# Side-chain changes in a minibinder against an FeS cluster biogenesis protein

The target is an FeS cluster biogenesis domain-containing protein from Secundilactobacillus, and the sequence used here may be just one domain of it.

Target sequence: MTELTMSSDVQARLSKRLGEHSQLILDFDDGVGAYSKVGVCSLDVSFRLLIVDESQAVDPVYDDKLTSPLGDVLIKGYAANFVDEHPRLEANKFGLISLVTDTGVVDTNVEILDNVVLAN

Starting binder, 84 residues: SSEFEEIREELLYMMARVKRRIRILRRFRRKAKRKKKSSSDKKERRNIDEGLFRIKELLKESRRIYRELKEELKELEEEEAKSN

Here is the predicted structure of the unmutated complex.
Amino acid sequence: MTELTMSSDVQARLSKRLGEHSQLILDFDDGVGAYSKVGVCSLDVSFRLLIVDESQAVDPVYDDKLTSPLGDVLIKGYAANFVDEHPRLEANKFGLISLVTDTGVVDTNVEILDNVVLAN
Amino acid sequence: SSEFEEIREELLYMMARVKRRIRILRRFRRKAKRKKKSSSDKKERRNIDEGLFRIKELLKESRRIYRELKEELKELEEEEAKSN
């Protein structure tokens, strides 16, 4: 199972936002899924970090997972192939989060969205 | 004037970002096609095909955005010429 690694400052920032019953999602924002209407105006290849309450029914499109220092991270199964074998989240000196893969940097501004509510 | 130059710089910046997006999506496509050539697992092949379809749709959208930005740049240059 692929591990999503994280720099220590990314871990700290996410830990502050995660509650006891939070579920972390690495979302390939391709317009598919219940969360697609949140944060839609990116010109990069869009990966986002979504924090949702476990009590919500998670959209079945997130049918695969990565391990991480903060627990399992859900992902769209078809997008798992895009992050390669060693995906990682790193912050730059300005605090922007990058998703870096074996084939290079994929997204230079990965947003963290919490309190996300499912769109019907 | 500096107003036209600021808008031009923003348009060129956005166009460069969309070009980078297209380049990365093409890289995803190449990797998915290579993985499919070596895969005999039915679930894996379905996931690869789904990813290829999503990349195709994103490339189509990205190319549309690029054309729109290019047209906006052309209109800006025409407006600048009229003000000179």
């Amino acid at each position: 199972m692929t591990e999503l690694t994280m720099s220590s400052d990314v871990q700290a920032r996410l830990s502050k936002r995660l509650g006891e019953h939070s579920q972390l999602i690495l979302d390939f924002d391709d317009g598919v899924g219940a969360y697609s209407k949140v944060g839609v105006c990116s010109l990069d290849v869009s990966f986002r970090l979504l924090i949702v309450d476990e009590s919500q029914a998670v959209d079945p499109v997130y049918d695969d997972k990565l391990t991480s220092p903060l627990g399992d991270v859900l992902i769209k199964g078809y997008a798992a192939n895009f992050v390669d074998e060693h995906p990682r989240l790193e912050a730059n000196k300005f605090g922007l989060i990058s998703l870096v893969t074996d084939t290079g940097v994929v997204d230079t501004n990965v947003e963290i969205l919490d309190n996300v509510v499912l769109a019907n | 004037s500096s107003e036209f130059e600021e808008i031009r710089e923003e348009l060129l910046y956005m166009m460069a970002r969309v070009k980078r997006r297209i380049r990365i999506l093409r890289r995803f496509r190449r990797k998915a096609k290579r993985k499919k050539k070596s895969s005999s697992d039915k679930k894996e092949r379905r996931n690869i095909d789904e990813g290829l379809f999503r990349i195709k749709e994103l490339l189509k959208e990205s190319r549309r955005i690029y054309r729109e930005l290019k047209e906006e740049l052309k209109e800006l240059e025409e407006e600048e010429a009229k003000s000179n």

The target site offers hydrophobic side chains from strands (Phe28, Phe47), a helical stretch (Tyr78, Phe82) and loops (Leu43, Val45, Val106), along with acidic Asp30, Asp44 and Asp84. The binder meets it with two helices. Both chains start with a Phe28, so the two need keeping apart.

All structures and binding outcomes here are computed predictions, not measurements. Each step changes the reference, the best design so far, and is compared with it.

## 1. R21Y and R27Y

With R21Y and R27Y, the design is predicted to bind worse. In the reference, binder Arg21 lies along target Leu43, Asp44 and Val45 and hydrogen-bonds to the Asp44 backbone, while binder Arg27 bonds to target Thr103. The variant cannot be placed reliably, so what either tyrosine does is unknown. The starting design remains the reference.

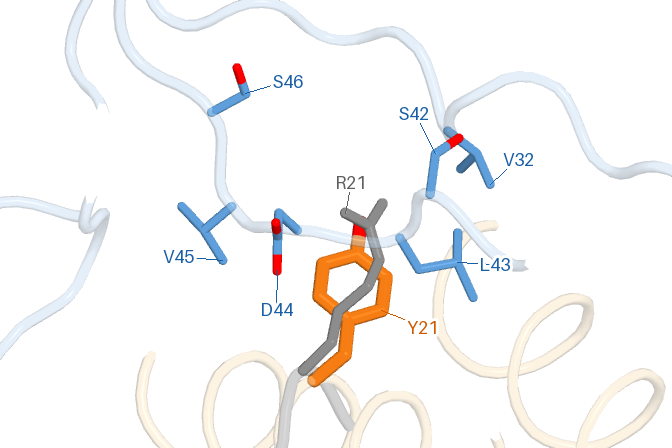
R21Y near target Leu43, Asp44 and Val45, with the old side chain gray, the new one orange and target residues blue. These views use one predicted model apiece and draw its polar contacts as dashes; the description keeps to bonds found in a majority of the models.

## 2. I24L and L58F

I24L with L58F weakens predicted binding. On the binder's first helix, Leu24 still meets target Val45 and Val106. On the second, Phe58 only grazes target Phe28 and Asp30, where leucine sits snugly. Hydrogen bonds from binder Arg20 to the target Val105 backbone and from binder Arg27 to target Thr103 disappear, as does binder Phe28's contact with target Val45. The altered shapes may shift the fit, and neither change is kept.

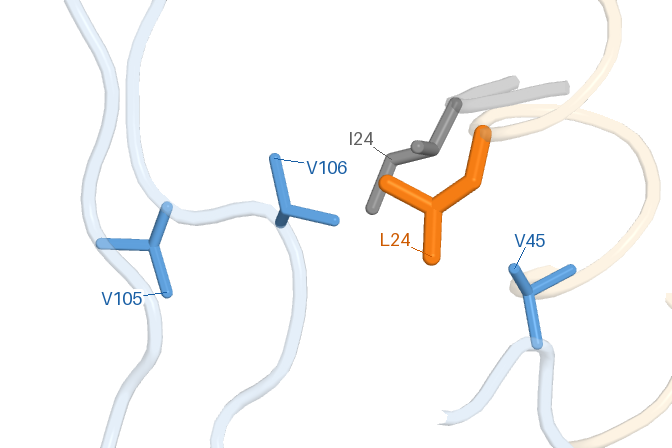
I24L beside target Val45, Val105 and Val106.

## 3. E50L and G51F

Predicted binding is weaker after E50L and G51F. On the reference's second helix, Glu50 rests against target Tyr78, and Gly51 lightly brushes target Tyr78 and Phe82. A phenyl ring may not fit where glycine sits, but the variant's placement is too uncertain to check this. Both changes are dropped.

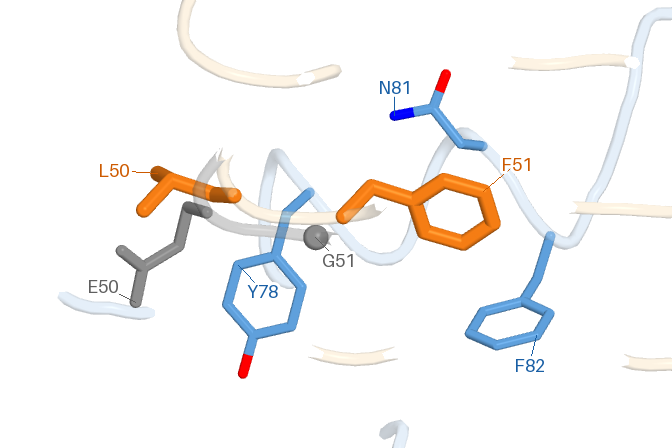
G51F and E50L with target Tyr78, Asn81 and Phe82.

## 4. R54Y

The R54Y variant is predicted to bind far worse. Binder Arg54, on the second helix, lies against target Asp30, Val32 and Tyr78. With tyrosine, no dependable bound arrangement emerges. A broad, rigid ring may suit this space poorly, and the reference stays as it is.

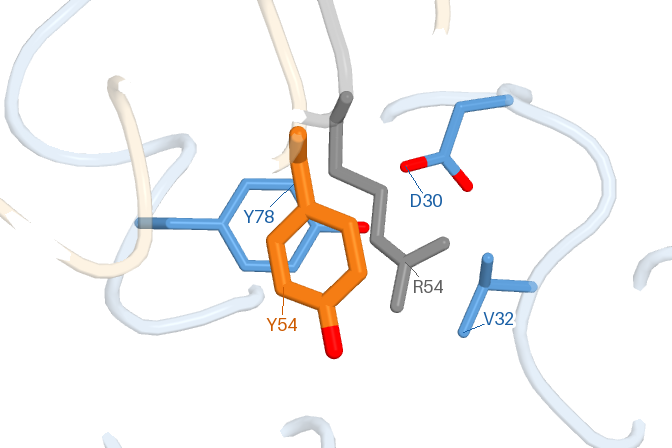
R54Y near target Asp30, Val32 and Tyr78.

## 5. R20Y and R21F

R20Y and R21F together give weaker predicted binding. Binder Arg20 and Arg21 donate hydrogen bonds to the target backbone at Val105 and Asp44, respectively. Aromatic rings lack arginine's flexible reach, and a phenylalanine side chain cannot donate such a bond. This may explain the loss, although the modelled complex is unreliable. The pair is set aside.

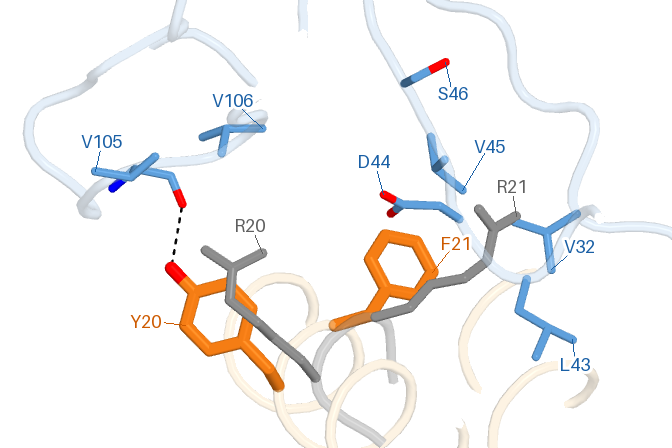
R21F and R20Y with target Leu43, Asp44, Val45, Val105 and Val106.

## 6. R17P and L58Y

The design carrying R17P and L58Y is predicted to bind worse. In the reference, binder Arg17 contacts target Leu43 and forms a salt bridge with Asp44, and binder Leu58 meets target Phe28 and Asp30. The new contacts cannot be established. Proline may disturb the first helix and tyrosine may be too bulky, but the effects are not separable. Neither carries forward.

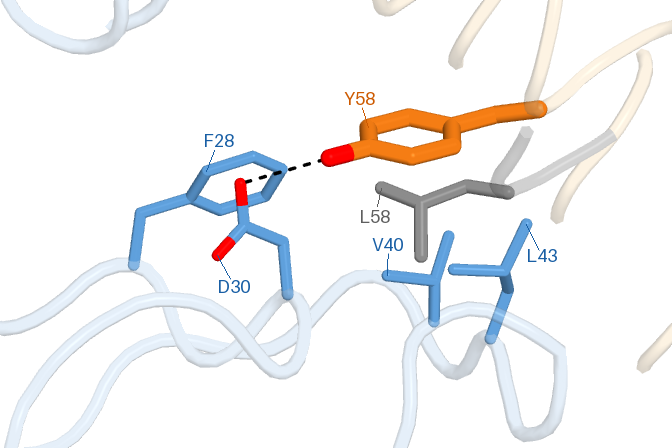
L58Y near target Phe28, Asp30, Val40 and Leu43.

## 7. F28W

With F28W, predicted binding is stronger. Binder Phe28, on the first helix, sits among target Val45, Phe47, Phe82 and Val106. Tryptophan keeps these partners and also reaches the target's own Phe28, suggesting that the larger indole fills this hydrophobic patch more completely. Elsewhere, binder Asn47 gains contact with target Tyr78, and binder Arg54 forms a salt bridge with target Asp30. This design becomes the reference.

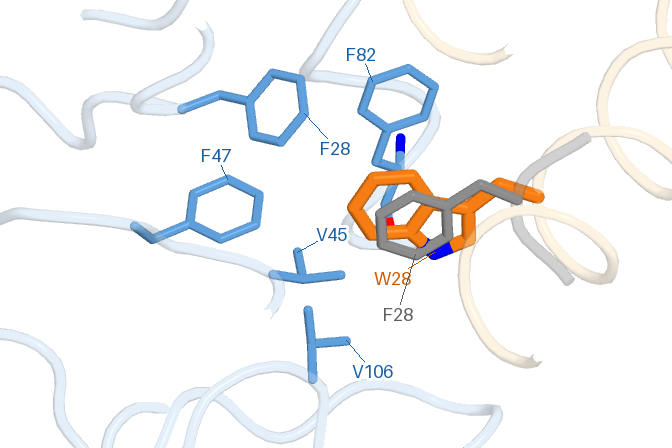
F28W among target Phe28, Val45, Phe47, Phe82 and Val106.

## 8. F4Y and V18L

Adding F4Y and V18L weakens predicted binding. Binder position 4 has no persistent target contact with either side chain, and position 18 meets target Leu43 with both. Binder Lys35 stops resting against target Asn81, but that distant loss does not clearly explain the outcome. Both changes are discarded.

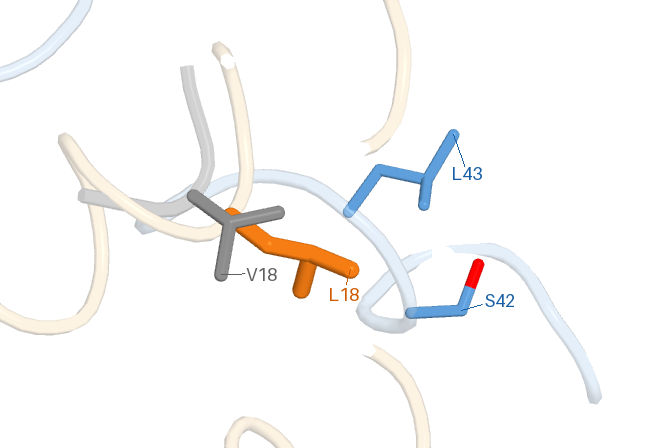
V18L beside target Ser42 and Leu43.

## 9. I24V

The I24V variant is predicted to bind worse. Binder Ile24 spans target Val45 and Val106, whereas valine, one carbon smaller, holds only Val45. Packing also lapses between binder Arg27 and target Thr103, and between binder Lys35 and target Asn81. Valine seems too short to bridge the target loops, so isoleucine stays.

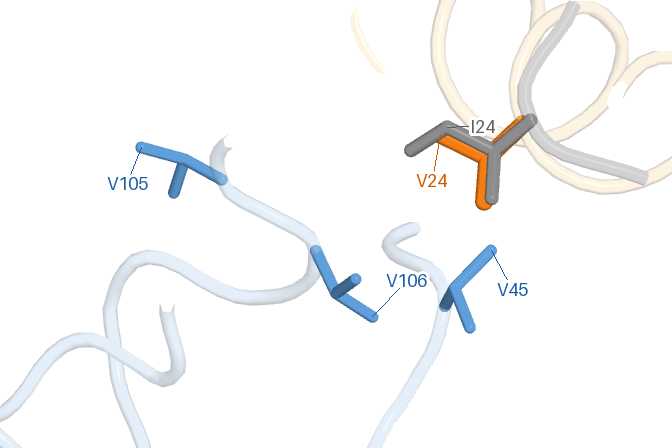
I24V with target Val45, Val105 and Val106.

## 10. I24V and I48M

Predicted binding is far weaker when I24V comes with I48M. Binder Val24 loses target Val45 and only skims Val106. On the second helix, Met48 settles against target Asn81, which isoleucine hardly reaches. Binder Arg20 loses its bond to the target Val105 backbone, and binder Asn47 loses contact with target Gly77. Comparison with step 9 suggests that methionine adds a cost alongside Val24, despite its closer contact. The reference is unchanged.

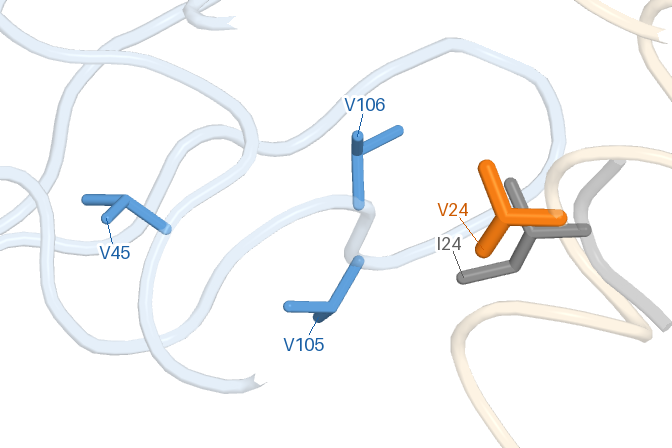
I24V in the paired variant, near target Val45, Val105 and Val106.

## 11. R17N

R17N gives weaker predicted binding. Binder Asn17 keeps the contact with target Leu43 but loses arginine's salt bridge to Asp44. The short, neutral amide cannot pair charges with that acidic loop residue, which probably accounts for the drop. Arg17 is retained.

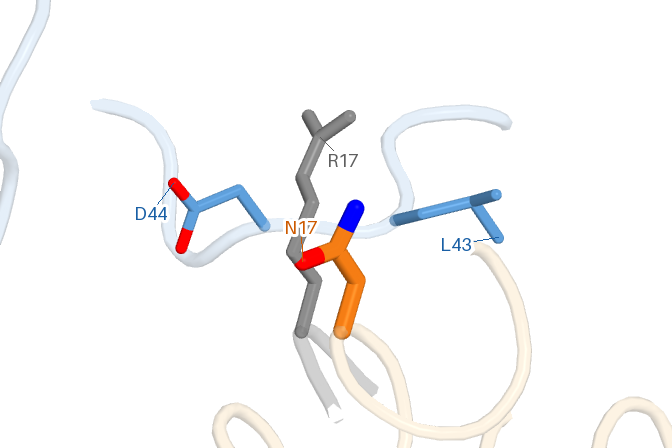
R17N beside target Leu43 and Asp44.

## 12. I55V

After I55V, the design is predicted to bind worse. Binder position 55, on the second helix, touches target Phe82 with either residue, so no lost partner explains the result. Valine may simply cover less of the ring. The reference keeps Ile55.

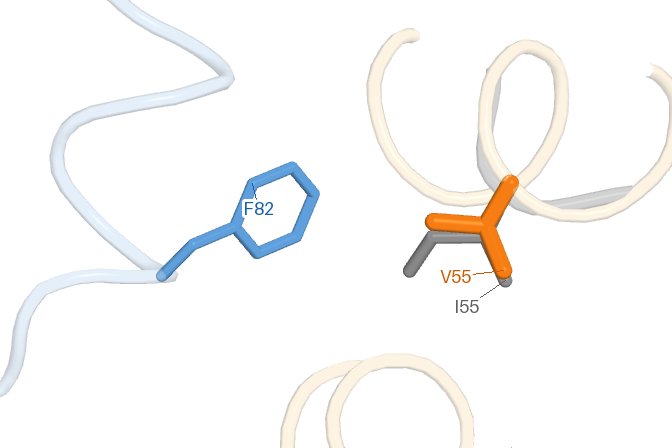
I55V next to target Phe82.

## 13. L58F

L58F alone weakens predicted binding. In the current reference, binder Leu58 contacts target Phe28, while phenylalanine contacts both Phe28 and Asp30. The added contact brings no net benefit, perhaps because a bulky ring sits poorly beside the carboxylate. This fits steps 2 and 6, which also place aromatics here. Leucine stays.

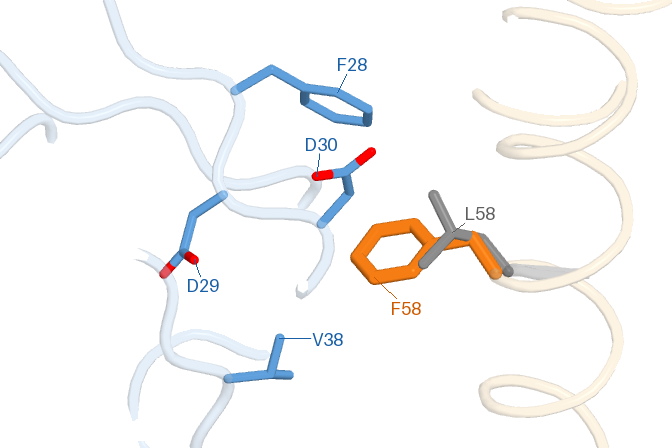
L58F with target Phe28, Asp29, Asp30 and Val38.

## 14. I24M and R27Y

With I24M and R27Y, the design is predicted to bind far worse. Binder Met24 keeps target Val106 but loses Val45, while binder Tyr27 preserves both packing and hydrogen bonding with target Thr103. Binder Arg20's bond to the target Val105 backbone and binder Arg54's salt bridge to target Asp30 both vanish. Methionine may lack the shape to span both valines, but tyrosine could contribute to the loss too. Neither is kept.

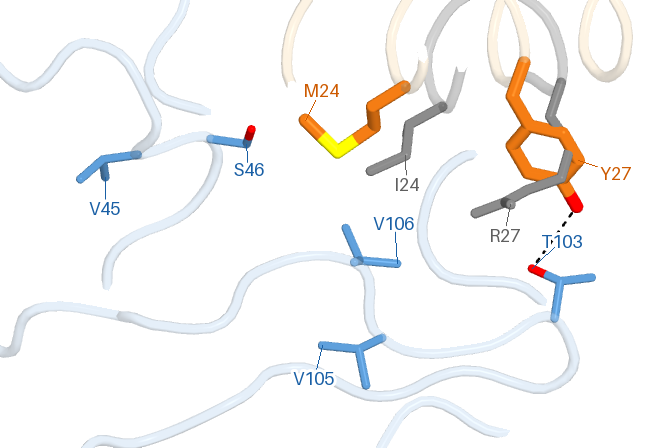
I24M and R27Y near target Val45, Thr103, Val105 and Val106.

## 15. A16R and R54Q

A16R plus R54Q makes predicted binding far weaker. Binder Ala16, on the first helix, has no lasting target contact, while Arg54 pairs with target Asp30 and lies against Val32 and Tyr78. The variant has no trustworthy placement. Glutamine may fit poorly because it offers neither a charge nor a hydrophobic tip, though an effect of Arg16 cannot be excluded. The reference stands.

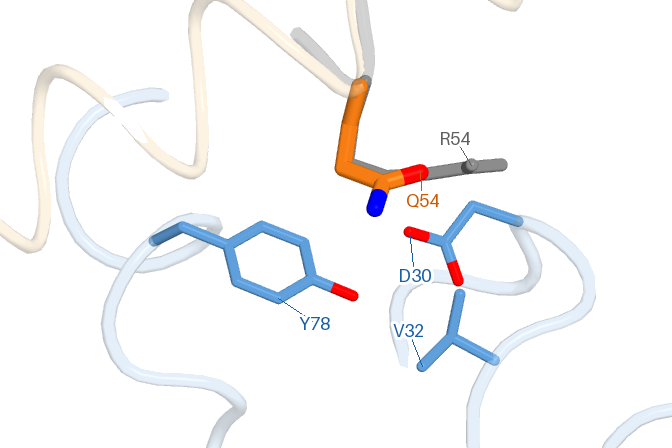
R54Q with target Asp30, Val32 and Tyr78.

## 16. R21K and R54I

With R21K and R54I, the design is predicted to bind far better. Like Arg21 in the current reference, binder Lys21 hydrogen-bonds to the target Ser42 backbone and contacts Leu43 and Asp44, but it no longer reaches Val45. Binder Ile54 rests against target Asp30 and Tyr78, giving up the salt bridge and the Val32 contact.

These contacts do not explain so large a gain. Lysine preserves a flexible, positive donor, and compact isoleucine may sit against the tyrosine ring with less loss of motion than arginine. Neither change is tested alone, so the credit belongs to the pair, and both carry forward.

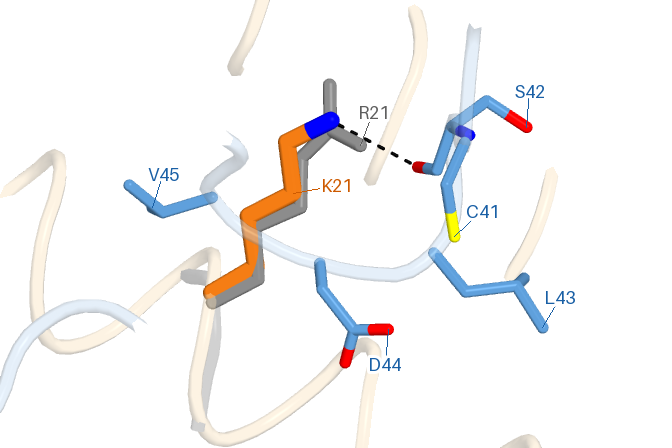
R21K beside target Ser42, Leu43, Asp44 and Val45.

## The final design

The best design overall comes from step 16. It carries R21K, F28W and R54I and is predicted to bind far better than the start, with a confidently modelled interface. In this complex, binder Trp28 also hydrogen-bonds to the target Phe82 backbone.

Final sequence: SSEFEEIREELLYMMARVKRKIRILRRWRRKAKRKKKSSSDKKERRNIDEGLFIIKELLKESRRIYRELKEELKELEEEEAKSN

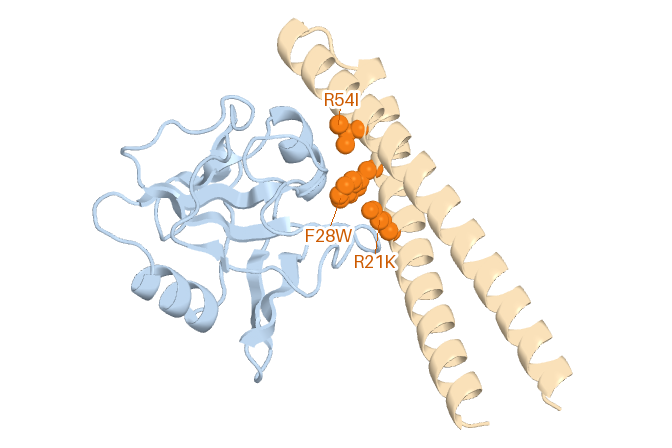
The whole final complex, with the target pale blue, the binder pale orange and side chains that differ from the start as orange spheres.

## What this target wants from a binder

The predictions favor a closely fitted hydrophobic center. Binder Trp28 fills the patch formed by target Phe28, Val45, Phe47, Phe82 and Val106. Around it, branched aliphatic residues fare best among those tried: binder Ile24 across target Val45 and Val106, Ile55 on target Phe82, and Leu58 on target Phe28. Binder Met14 and Val18 cover target Leu43.

At the polar edges, the predictions favor long, positive side chains, most directly binder Arg17 opposite target Asp44. Binder Lys31 and Lys35 engage target Asp84 and Asn81, respectively, though neither is varied. Binder Lys21 and Ile54 are favored as a pair, so a salt bridge from position 54 to target Asp30 appears dispensable.

The predictions disfavor shortening binder Ile24 or Ile55 to valine, replacing Arg17 with asparagine, and placing tyrosine at 54 or phenylalanine at 58. Aromatics at binder positions 20, 21, 27 and 51 also accompany weaker predicted binding, but only paired changes test them. Added aromatic bulk is rewarded only at position 28, where it faces the target's hydrophobic patch.